Designing an antibody Fv against a Knr4/Smi1-like protein

The target is a Knr4/Smi1-like domain-containing protein from Bacillota: MSFNLMSLQAMEKSKGYFQNRNALLTEFPEYFTDEDIEEMKDERIKPYLFNKKWIPFAEYCDSCFLMLDFDPAKEGKEGQIICYIHDPDEVIYAAESLTKLIEGIMEEIE

The starting Fv, numbered sequentially along each chain: VH: EVQLQQSGAELVKPGASVKLSCTASGFDIYDAYIHWVKQRPEQGLEWIGRIVAALGSIKYDPKFQGKATITADTSSNSAYLQLSSLTSEDTAVYYCSREIGFEGLAYWGQGTLVTVSA VL: DIQMTQSPSSLSASLGGKVTITCKASQDVLLDLAWYQHKPGKGPRLLIHYASTLAPGIPSRFSGSGSGRDYSFSISNLEPEDIATYYCLQGIRGLTFGGGTKLEIK

In silico complex, binder last:
């Protein structure tokens, strides 16, 4: 298991990509069909592709980004960890908190 | 030094299958995004799909669903593209490439020519 | 599927001149657009990523701009080594290349 905390340079770069504006999945019907959106549905995560309250903090694999989610859906919690998977772009749930994410990583290291 | 070394040219008959390899050096393919891209003469570049072994995630362009099978073997640090039921439309150069975040497809293999001929 | 319309399909220009190539996406690609140079017998070469950022080692005579659905790529002070086919690539939902632009220098 490996992830790397973002440098200040990486955070500046991600601001132009992840935090430029709120972008709903429904705004991009040629990327995301109704079926794609239904498959991506998670009651803890609002149906955005990008959200200004999603704070990237780590890179996981080449093009996967871990983010703190400060705008969760009704079944989610503030500060939950979500993962942005690039190409094709998806947002998935990772952990209910940074503490829980780290605890899960430490169990796999064993 | 990041490098992707692809297997040699293939001459195959219609209806057969072929499996192309892409071996990484300078990085661990387990954590990498490895893409496959097709280039037919005069037809430009087409994305086939990609694999991320660490996520257990494989995605294909719909046009290649059923035609292409992408796999990886971390023990050999290699990714593979298998093409089935070959036709003349499959005659092309096939590239593997490593995606790096917002930098896109930053590293490319040298390409493998597949020629489908009766 | 997203469509990438690249124009023109071919160009002929003089050494030392400037060319501009455009890509129009069928939907907003949110700056996730790259430009590649492709020469026969070699893998493509990344020139520009995230619409306007030069890849490492790429000379500043290459440039990119744009937002939303509309993107441009320019080469100034053309050199013989710039003879190639150029492609845009969007990466929001899968990867879609533009149709390519063959550049010849007369």
């Amino acid at each position: 298991m490996s992830f790397n905390l973002m440098s200040l340079q990486a955070m500046e770069k991600s601001k132009g990509y992840f935090q430029n504006r709120n972008a709903l999945l429904t705004e991009f019907p040629e990327y995301f069909t109704d079926e794609d959106i239904e498959e991506m549905k998670d009651e803890r995560i609002k149906p955005y592709l990008f959200n200004k309250k999603w704070i990237p903090f780590a890179e996981y694999c080449d093009s996967c980004f871990l983010m703190l989610d400060f705008d969760p859906a009704k079944e989610g919690k503030e500060g939950q960890i979500i993962c942005y998977i690039h190409d094709p772009d998806e947002v998935i749930y990772a952990a209910e908190s940074l503490t829980k994410l780290i605890e899960g990583i430490m169990e796999e290291i064993e | 030094e990041v490098q992707l070394q692809q297997s040699g040219a293939e001459l195959v008959k219609p209806g057969a299958s072929v499996k192309l390899s892409c071996t990484a050096s300078g990085f661990d393919i387990y954590d990498a995004y490895i893409h496959w891209v097709k280039q037919r003469p005069e037809q430009g570049l087409e994305w086939i799909g990609r694999i991320v072994a660490a996520l257990g995630s494989i995605k294909y362009d719909p046009k290649f669903q059923g035609k292409a099978t992408i796999t990886a073997d971390t023990s050999s640090n290699s990714a593979y593209l298998q093409l089935s039921s070959l036709t003349s439309e499959d005659t092309a150069v096939y590239y593997c490439s490593r995606e790096i975040g917002f930098e896109g497809l930053a590293y490319w293999g040298q390409g493998t020519l597949v020629t489908v001929s009766a | 599927d997203i469509q990438m319309t690249q124009s023109p399909s071919s160009l002929s220009a003089s050494l030392g001149g400037k060319v501009t190539i455009t890509c129009k996406a069928s939907q907003d690609v949110l700056l996730d657009l790259a430009w590649y140079q492709h020469k026969p017998g070699k893998g493509p070469r990344l020139l520009i990523h995230y619409a306007s950022t030069l890849a490492p080692g790429i000379p500043s005579r290459f440039s990119g701009s744009g937002s939303g659905r509309d993107y441009s790529f320019s080469i100034s002070n053309l050199e013989p080594e710039d003879i190639a086919t150029y492609y845009c690539l969007q990466g929001i939902r899968g990867l879609t290349f533009g149709g390519g632009t063959k550049l010849e220098i007369k």

All structures and binding effects here are predicted by computation; none has been measured.

We begin with heavy R98H and light G91I, and the modelled interface deteriorates. Histidine keeps a hydrogen bond where arginine had a salt bridge to target D62, while isoleucine only grazes target D87 and D89. The lost charge pair may matter, but the two changes cannot be separated. The starting Fv remains the template, our best design so far.

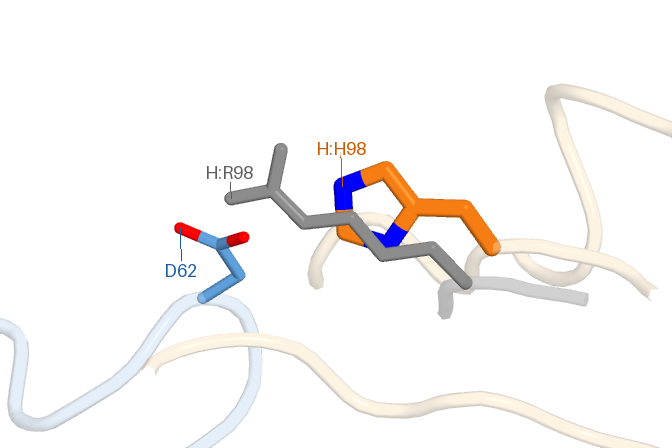
Heavy R98H beside target D62, with the old side chain gray, the new one orange and the target blue. The close-ups each come from a single predicted structure, whose polar contacts are dashed; some don't hold up in repeat predictions, and the text doesn't count them.

Light L30Y, tried alone, is computed to be strongly unfavorable. The leucine rests against target F28 and F50, and with tyrosine the Fv has no reliable placement. Perhaps the larger ring does not fit this arrangement.

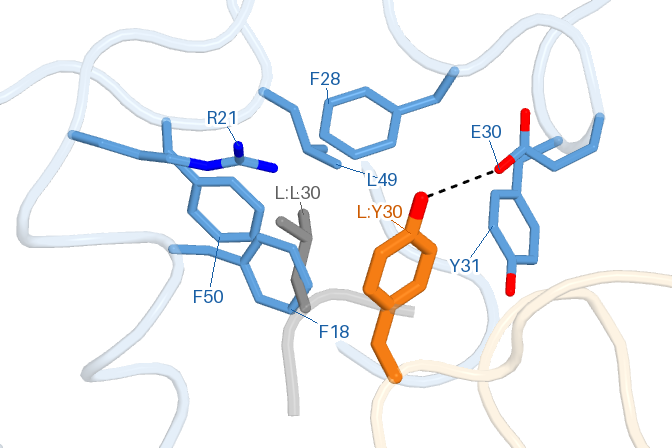
Light L30Y among target R21, F28, Y31 and F50.

Heavy E103D with light G91L is expected to hurt. The resulting pose is uncertain, but a shorter acid might miss the salt bridge to target K13, and leucine may sit poorly beside acidic target D87.

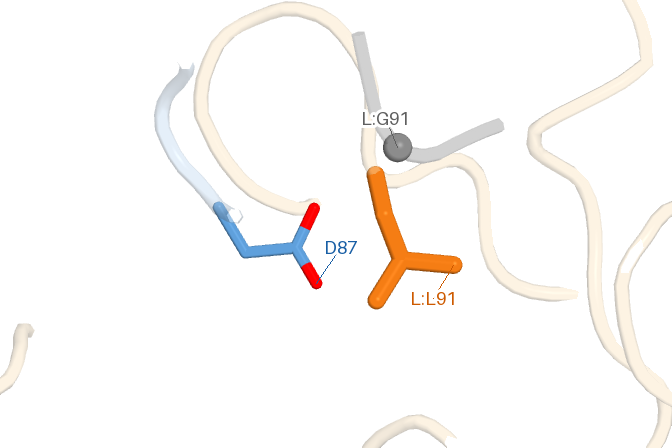
Light G91L next to target D87.

With heavy F102Y, the modelled interface deteriorates. Phenylalanine lies among target Y17, F18 and F65, an aromatic cluster that may offer an added hydroxyl no partner, though the variant's pose is too doubtful to confirm this.

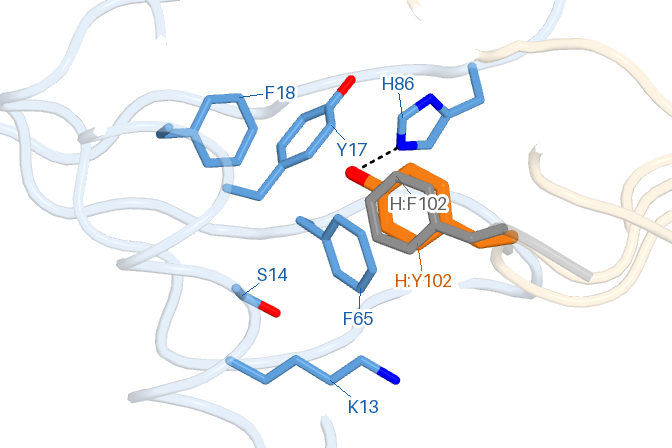
Heavy F102Y with target Y17, F18 and F65.

Light D32E/Y50F is computed to be about neutral. Glutamate keeps the hydrogen bond to target H86 but still sits near like charges. Phenylalanine stays against target Y17 while losing the contacts with target G16. Neither change is kept.

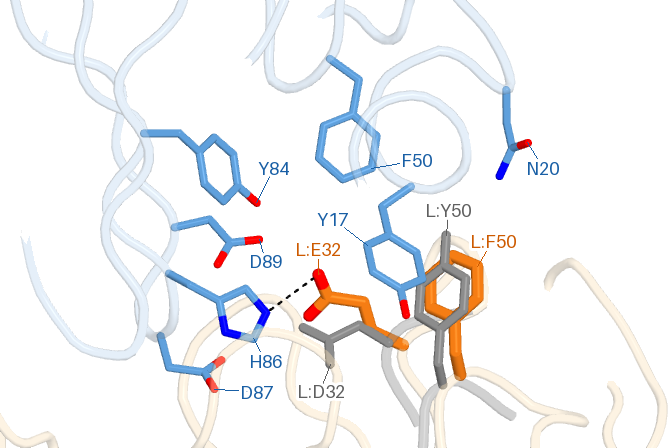
Light D32E/Y50F near target Y17, H86, D87 and D89.

The next round brings heavy A32L/L55E, which is expected to hurt badly. No dependable pose emerges. Heavy A32 hardly reached the target, whereas heavy L55 lay on target Y60, C64 and I85, a nonpolar patch where burying a charge could be costly.

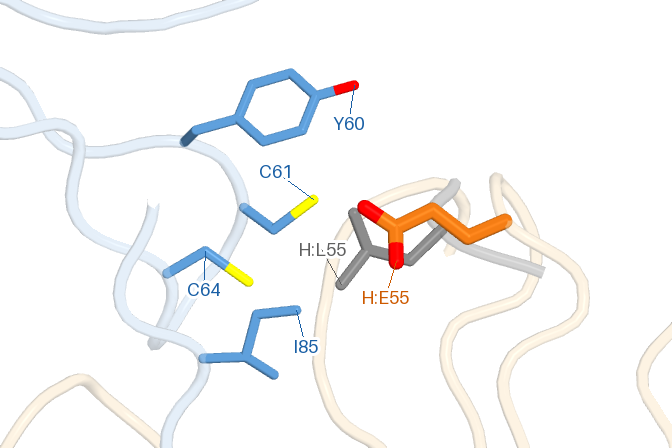
Heavy L55E laid onto the earlier pose, by target Y60, C61, C64 and I85.

Heavy D31E with light G91N leaves the modelled interface about level. Glutamate reaches target S2 and C61, and light N91 makes a backbone hydrogen bond to target H86. Contacts lost at target G16 and Y31 may offset these gains, and the template stands.

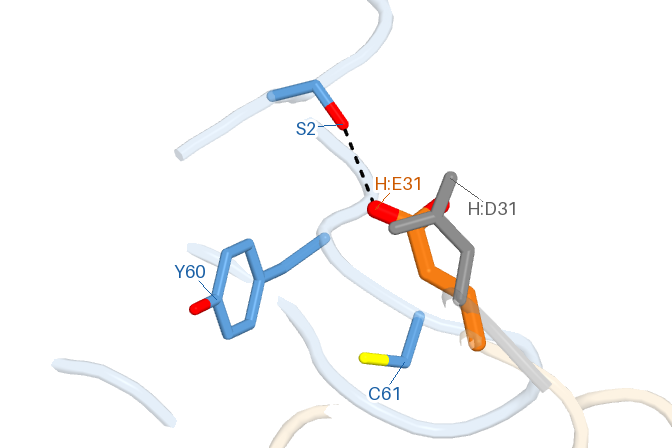
Heavy D31E with target S2, Y60 and C61.

Light I92H is computed to be unfavorable. Isoleucine sat against target Y31 and F50, its backbone bonded to that of target D89. A polar ring may suit this spot less well, although the variant cannot be placed with confidence.

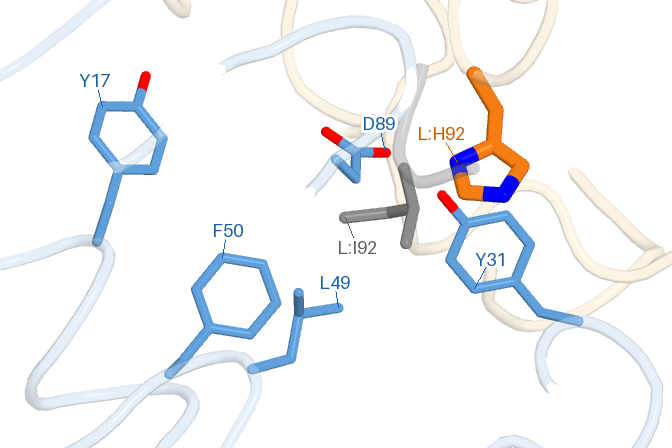
Light I92H among target Y31, F50 and D89.

Heavy G101R comes with light L30Y, and the modelled interface improves. Where glycine offered only backbone bonds, arginine hydrogen-bonds to target Y84 and H86 and forms a salt bridge with target D89. The pose shifts, and the tyrosine lies on target F28 and P29, bonding to the backbone of target E30. Since light L30Y alone fared badly, the arginine plausibly makes it acceptable through that shift. Both enter the template.

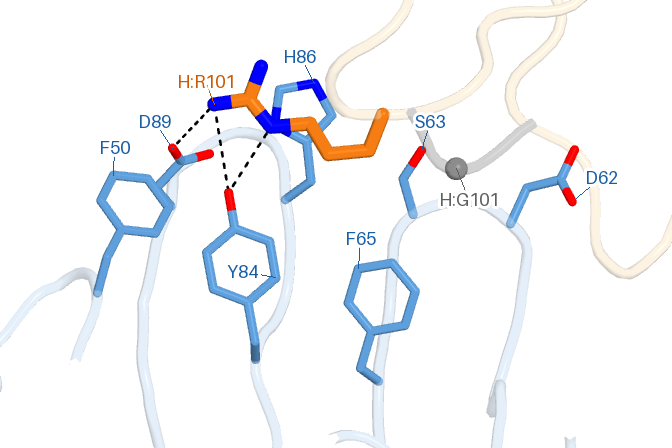
Heavy G101R with target S63, Y84, H86 and D89.

On this template, heavy A32H/R50K is expected to hurt. Histidine gains a hydrogen bond to target D62. Lysine keeps the salt bridge to target D87 but loses arginine's bond to its backbone, and heavy Y33 lets go of target C64 and H86. These losses probably outweigh the gain.

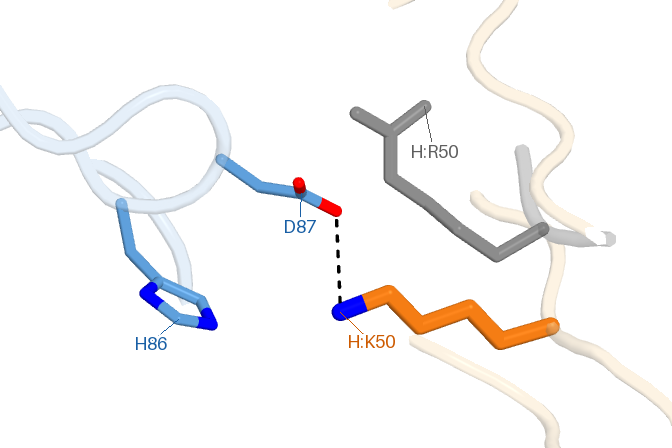
Heavy R50K beside target H86 and D87.

Light D28R makes little difference to the modelled interface. Arginine adds a salt bridge to target E30, while heavy F102 loses touch with target R21. An attractive charge pair evidently need not bring a net gain, and the change is dropped.

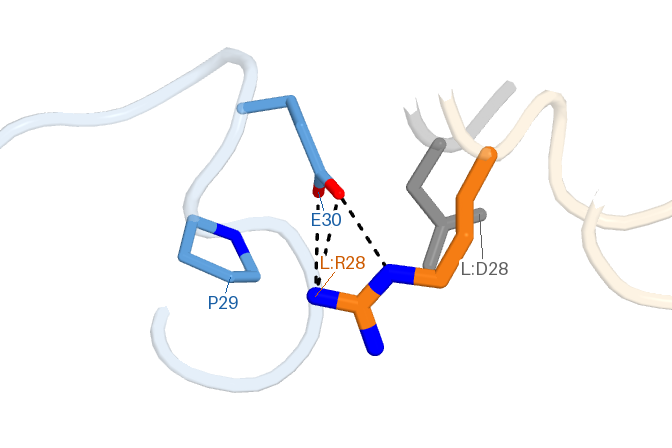
Light D28R by target P29 and E30.

Heavy Y33R is computed to be favorable. Tyrosine lay across target D62, S63, C64 and H86; arginine stays on target D62, hydrogen-bonds to target S63 and pairs with target D87. Positive charge seems to suit the space between these acidic loops, even though heavy R98 loses its salt bridge. The change joins the template.

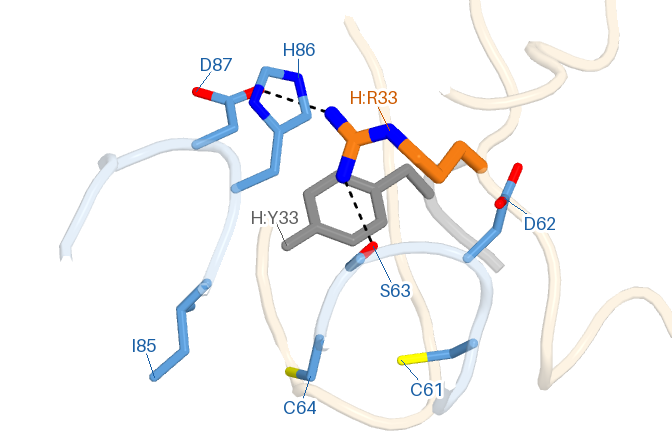
Heavy Y33R among target D62, S63, H86 and D87.

With heavy F102R and light D32L, the modelled interface deteriorates sharply. Arginine abandons the phenylalanine's seat on target S14, Y17, F18 and F65 for target Y84, H86 and D89, and heavy R101 loses its bond to target Y84. Leucine forfeits the salt bridge that light D32 had by now formed with target R21. Either change could be responsible.

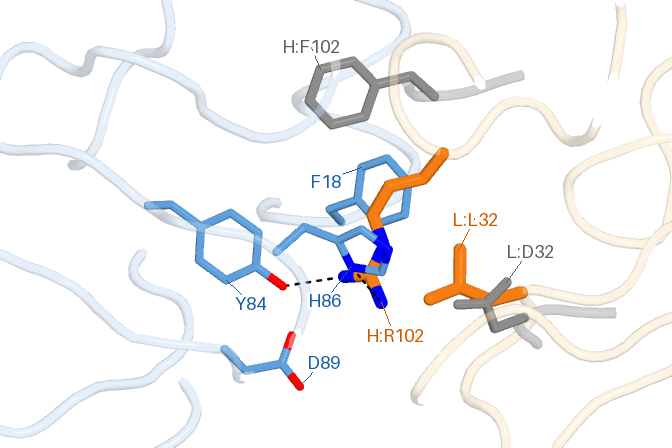
Heavy F102R and light D32L near target F18, Y84, H86 and D89, with the old binder laid onto the new pose.

Light D28G/Y50F is expected neither to help nor to hurt. The aspartate had no stable contact to lose, and glycine makes a backbone bond to target Y31. Phenylalanine gives up hydrogen bonds to the backbone of target N20 and R21 but adds packing on target Y17, perhaps an even trade. The template is unchanged.

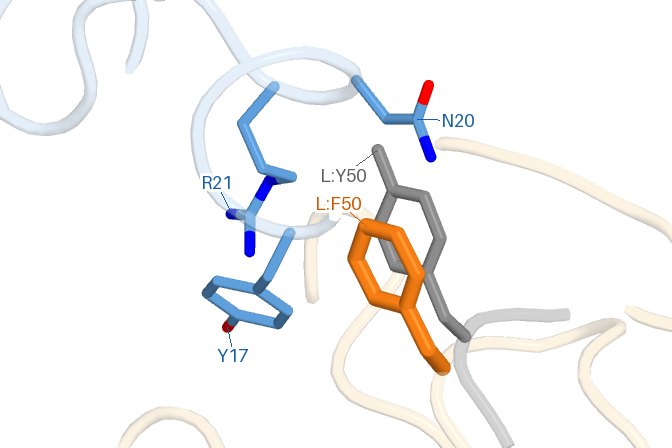
Light Y50F with target Y17, N20 and R21.

Heavy I100F with light I92T is computed to be roughly neutral, and is not kept. Heavy position 100 only brushes target D62 either way. Threonine settles on target Y31, which the isoleucine now scarcely reached, while target D62 gains some heavy-chain contacts and loses others.

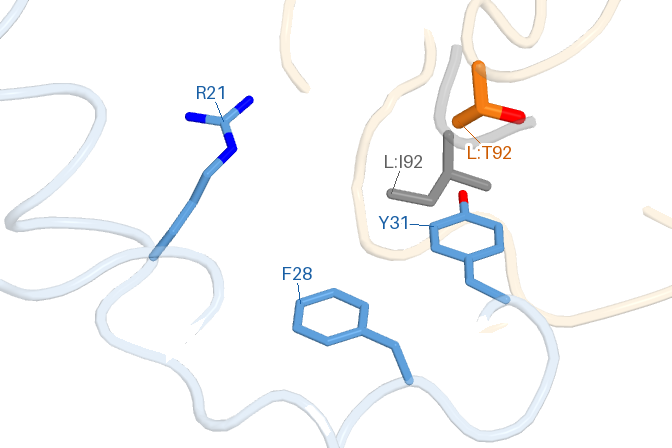
Light I92T near target R21, F28 and Y31.

Light Y50Q leaves the modelled interface no better or worse. Glutamine exchanges the contacts with target N20 and R21 for packing on target Y17, and new hydrogen bonds from light L31 and D32 may compensate. The template keeps its tyrosine.

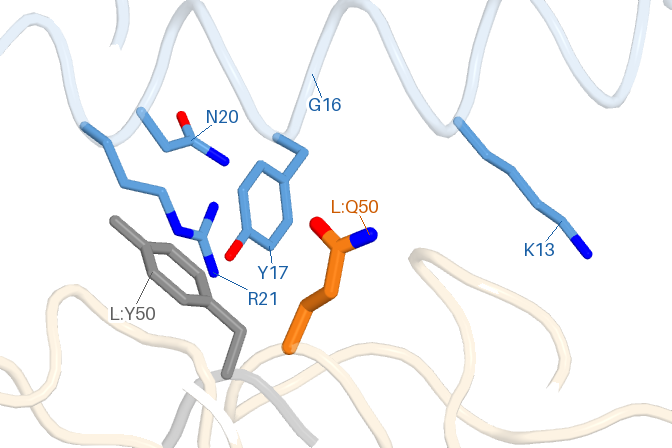
Light Y50Q beside target Y17, N20 and R21.

Heavy D31F with light Y50D is expected to help. Phenylalanine covers target Y60 and C61, where the aspartate made little contact. Light D50 hydrogen-bonds to target N20 and replaces tyrosine's packing on target R21 with a salt bridge. Both look chemically apt, though neither is tested alone, and both are carried forward.

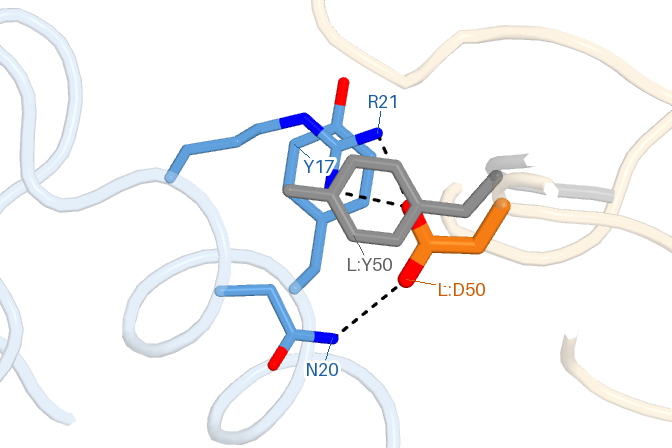
Light Y50D with target Y17, N20 and R21.

The best design overall thus carries heavy D31F/Y33R/G101R and light L30Y/Y50D. Its interface is modelled with confidence and computed to be far more favorable than the starting one.

Its sequence is: VH: EVQLQQSGAELVKPGASVKLSCTASGFDIYFARIHWVKQRPEQGLEWIGRIVAALGSIKYDPKFQGKATITADTSSNSAYLQLSSLTSEDTAVYYCSREIRFEGLAYWGQGTLVTVSA VL: DIQMTQSPSSLSASLGGKVTITCKASQDVYLDLAWYQHKPGKGPRLLIHDASTLAPGIPSRFSGSGSGRDYSFSISNLEPEDIATYYCLQGIRGLTFGGGTKLEIK

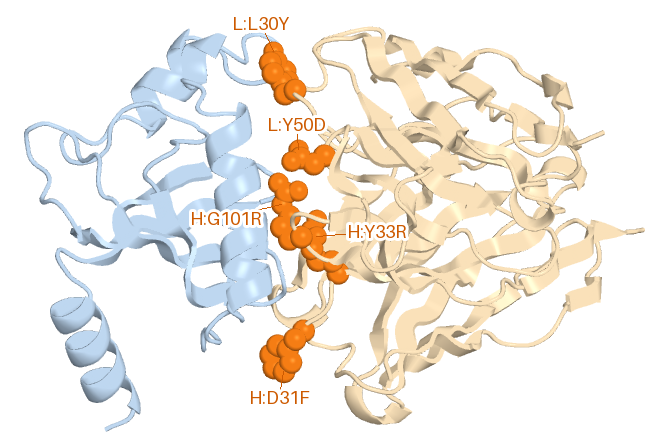
The final complex, with the target pale blue, the binder pale orange and side chains that differ from the start as orange spheres.

The predictions favor positive charge facing the target's acidic loops: heavy R33, R50 and K59 around target D87, heavy R98 at target D62, and heavy R101 reaching target Y84 and H86. They also favor nonpolar packing alongside, with heavy F102 among target Y17, F18 and F65, and heavy F31 and L55 on target Y60 and C61. Acids fit opposite the target's basic residues, heavy E103 at target K13 and light D50 at target R21, though light position 50 tolerates other side chains. Light Y30 covers target F28 and Y31, but is favored only in the company of heavy R101.

The predictions argue against tyrosine at heavy 102 and histidine at light 92, at least in the starting pose. More tentatively, since these changes came in pairs, they discourage charge at heavy 55 or 102, shortening heavy R50, R98 or E103, bulk at heavy 32, and large aliphatic side chains at light 32 or 91.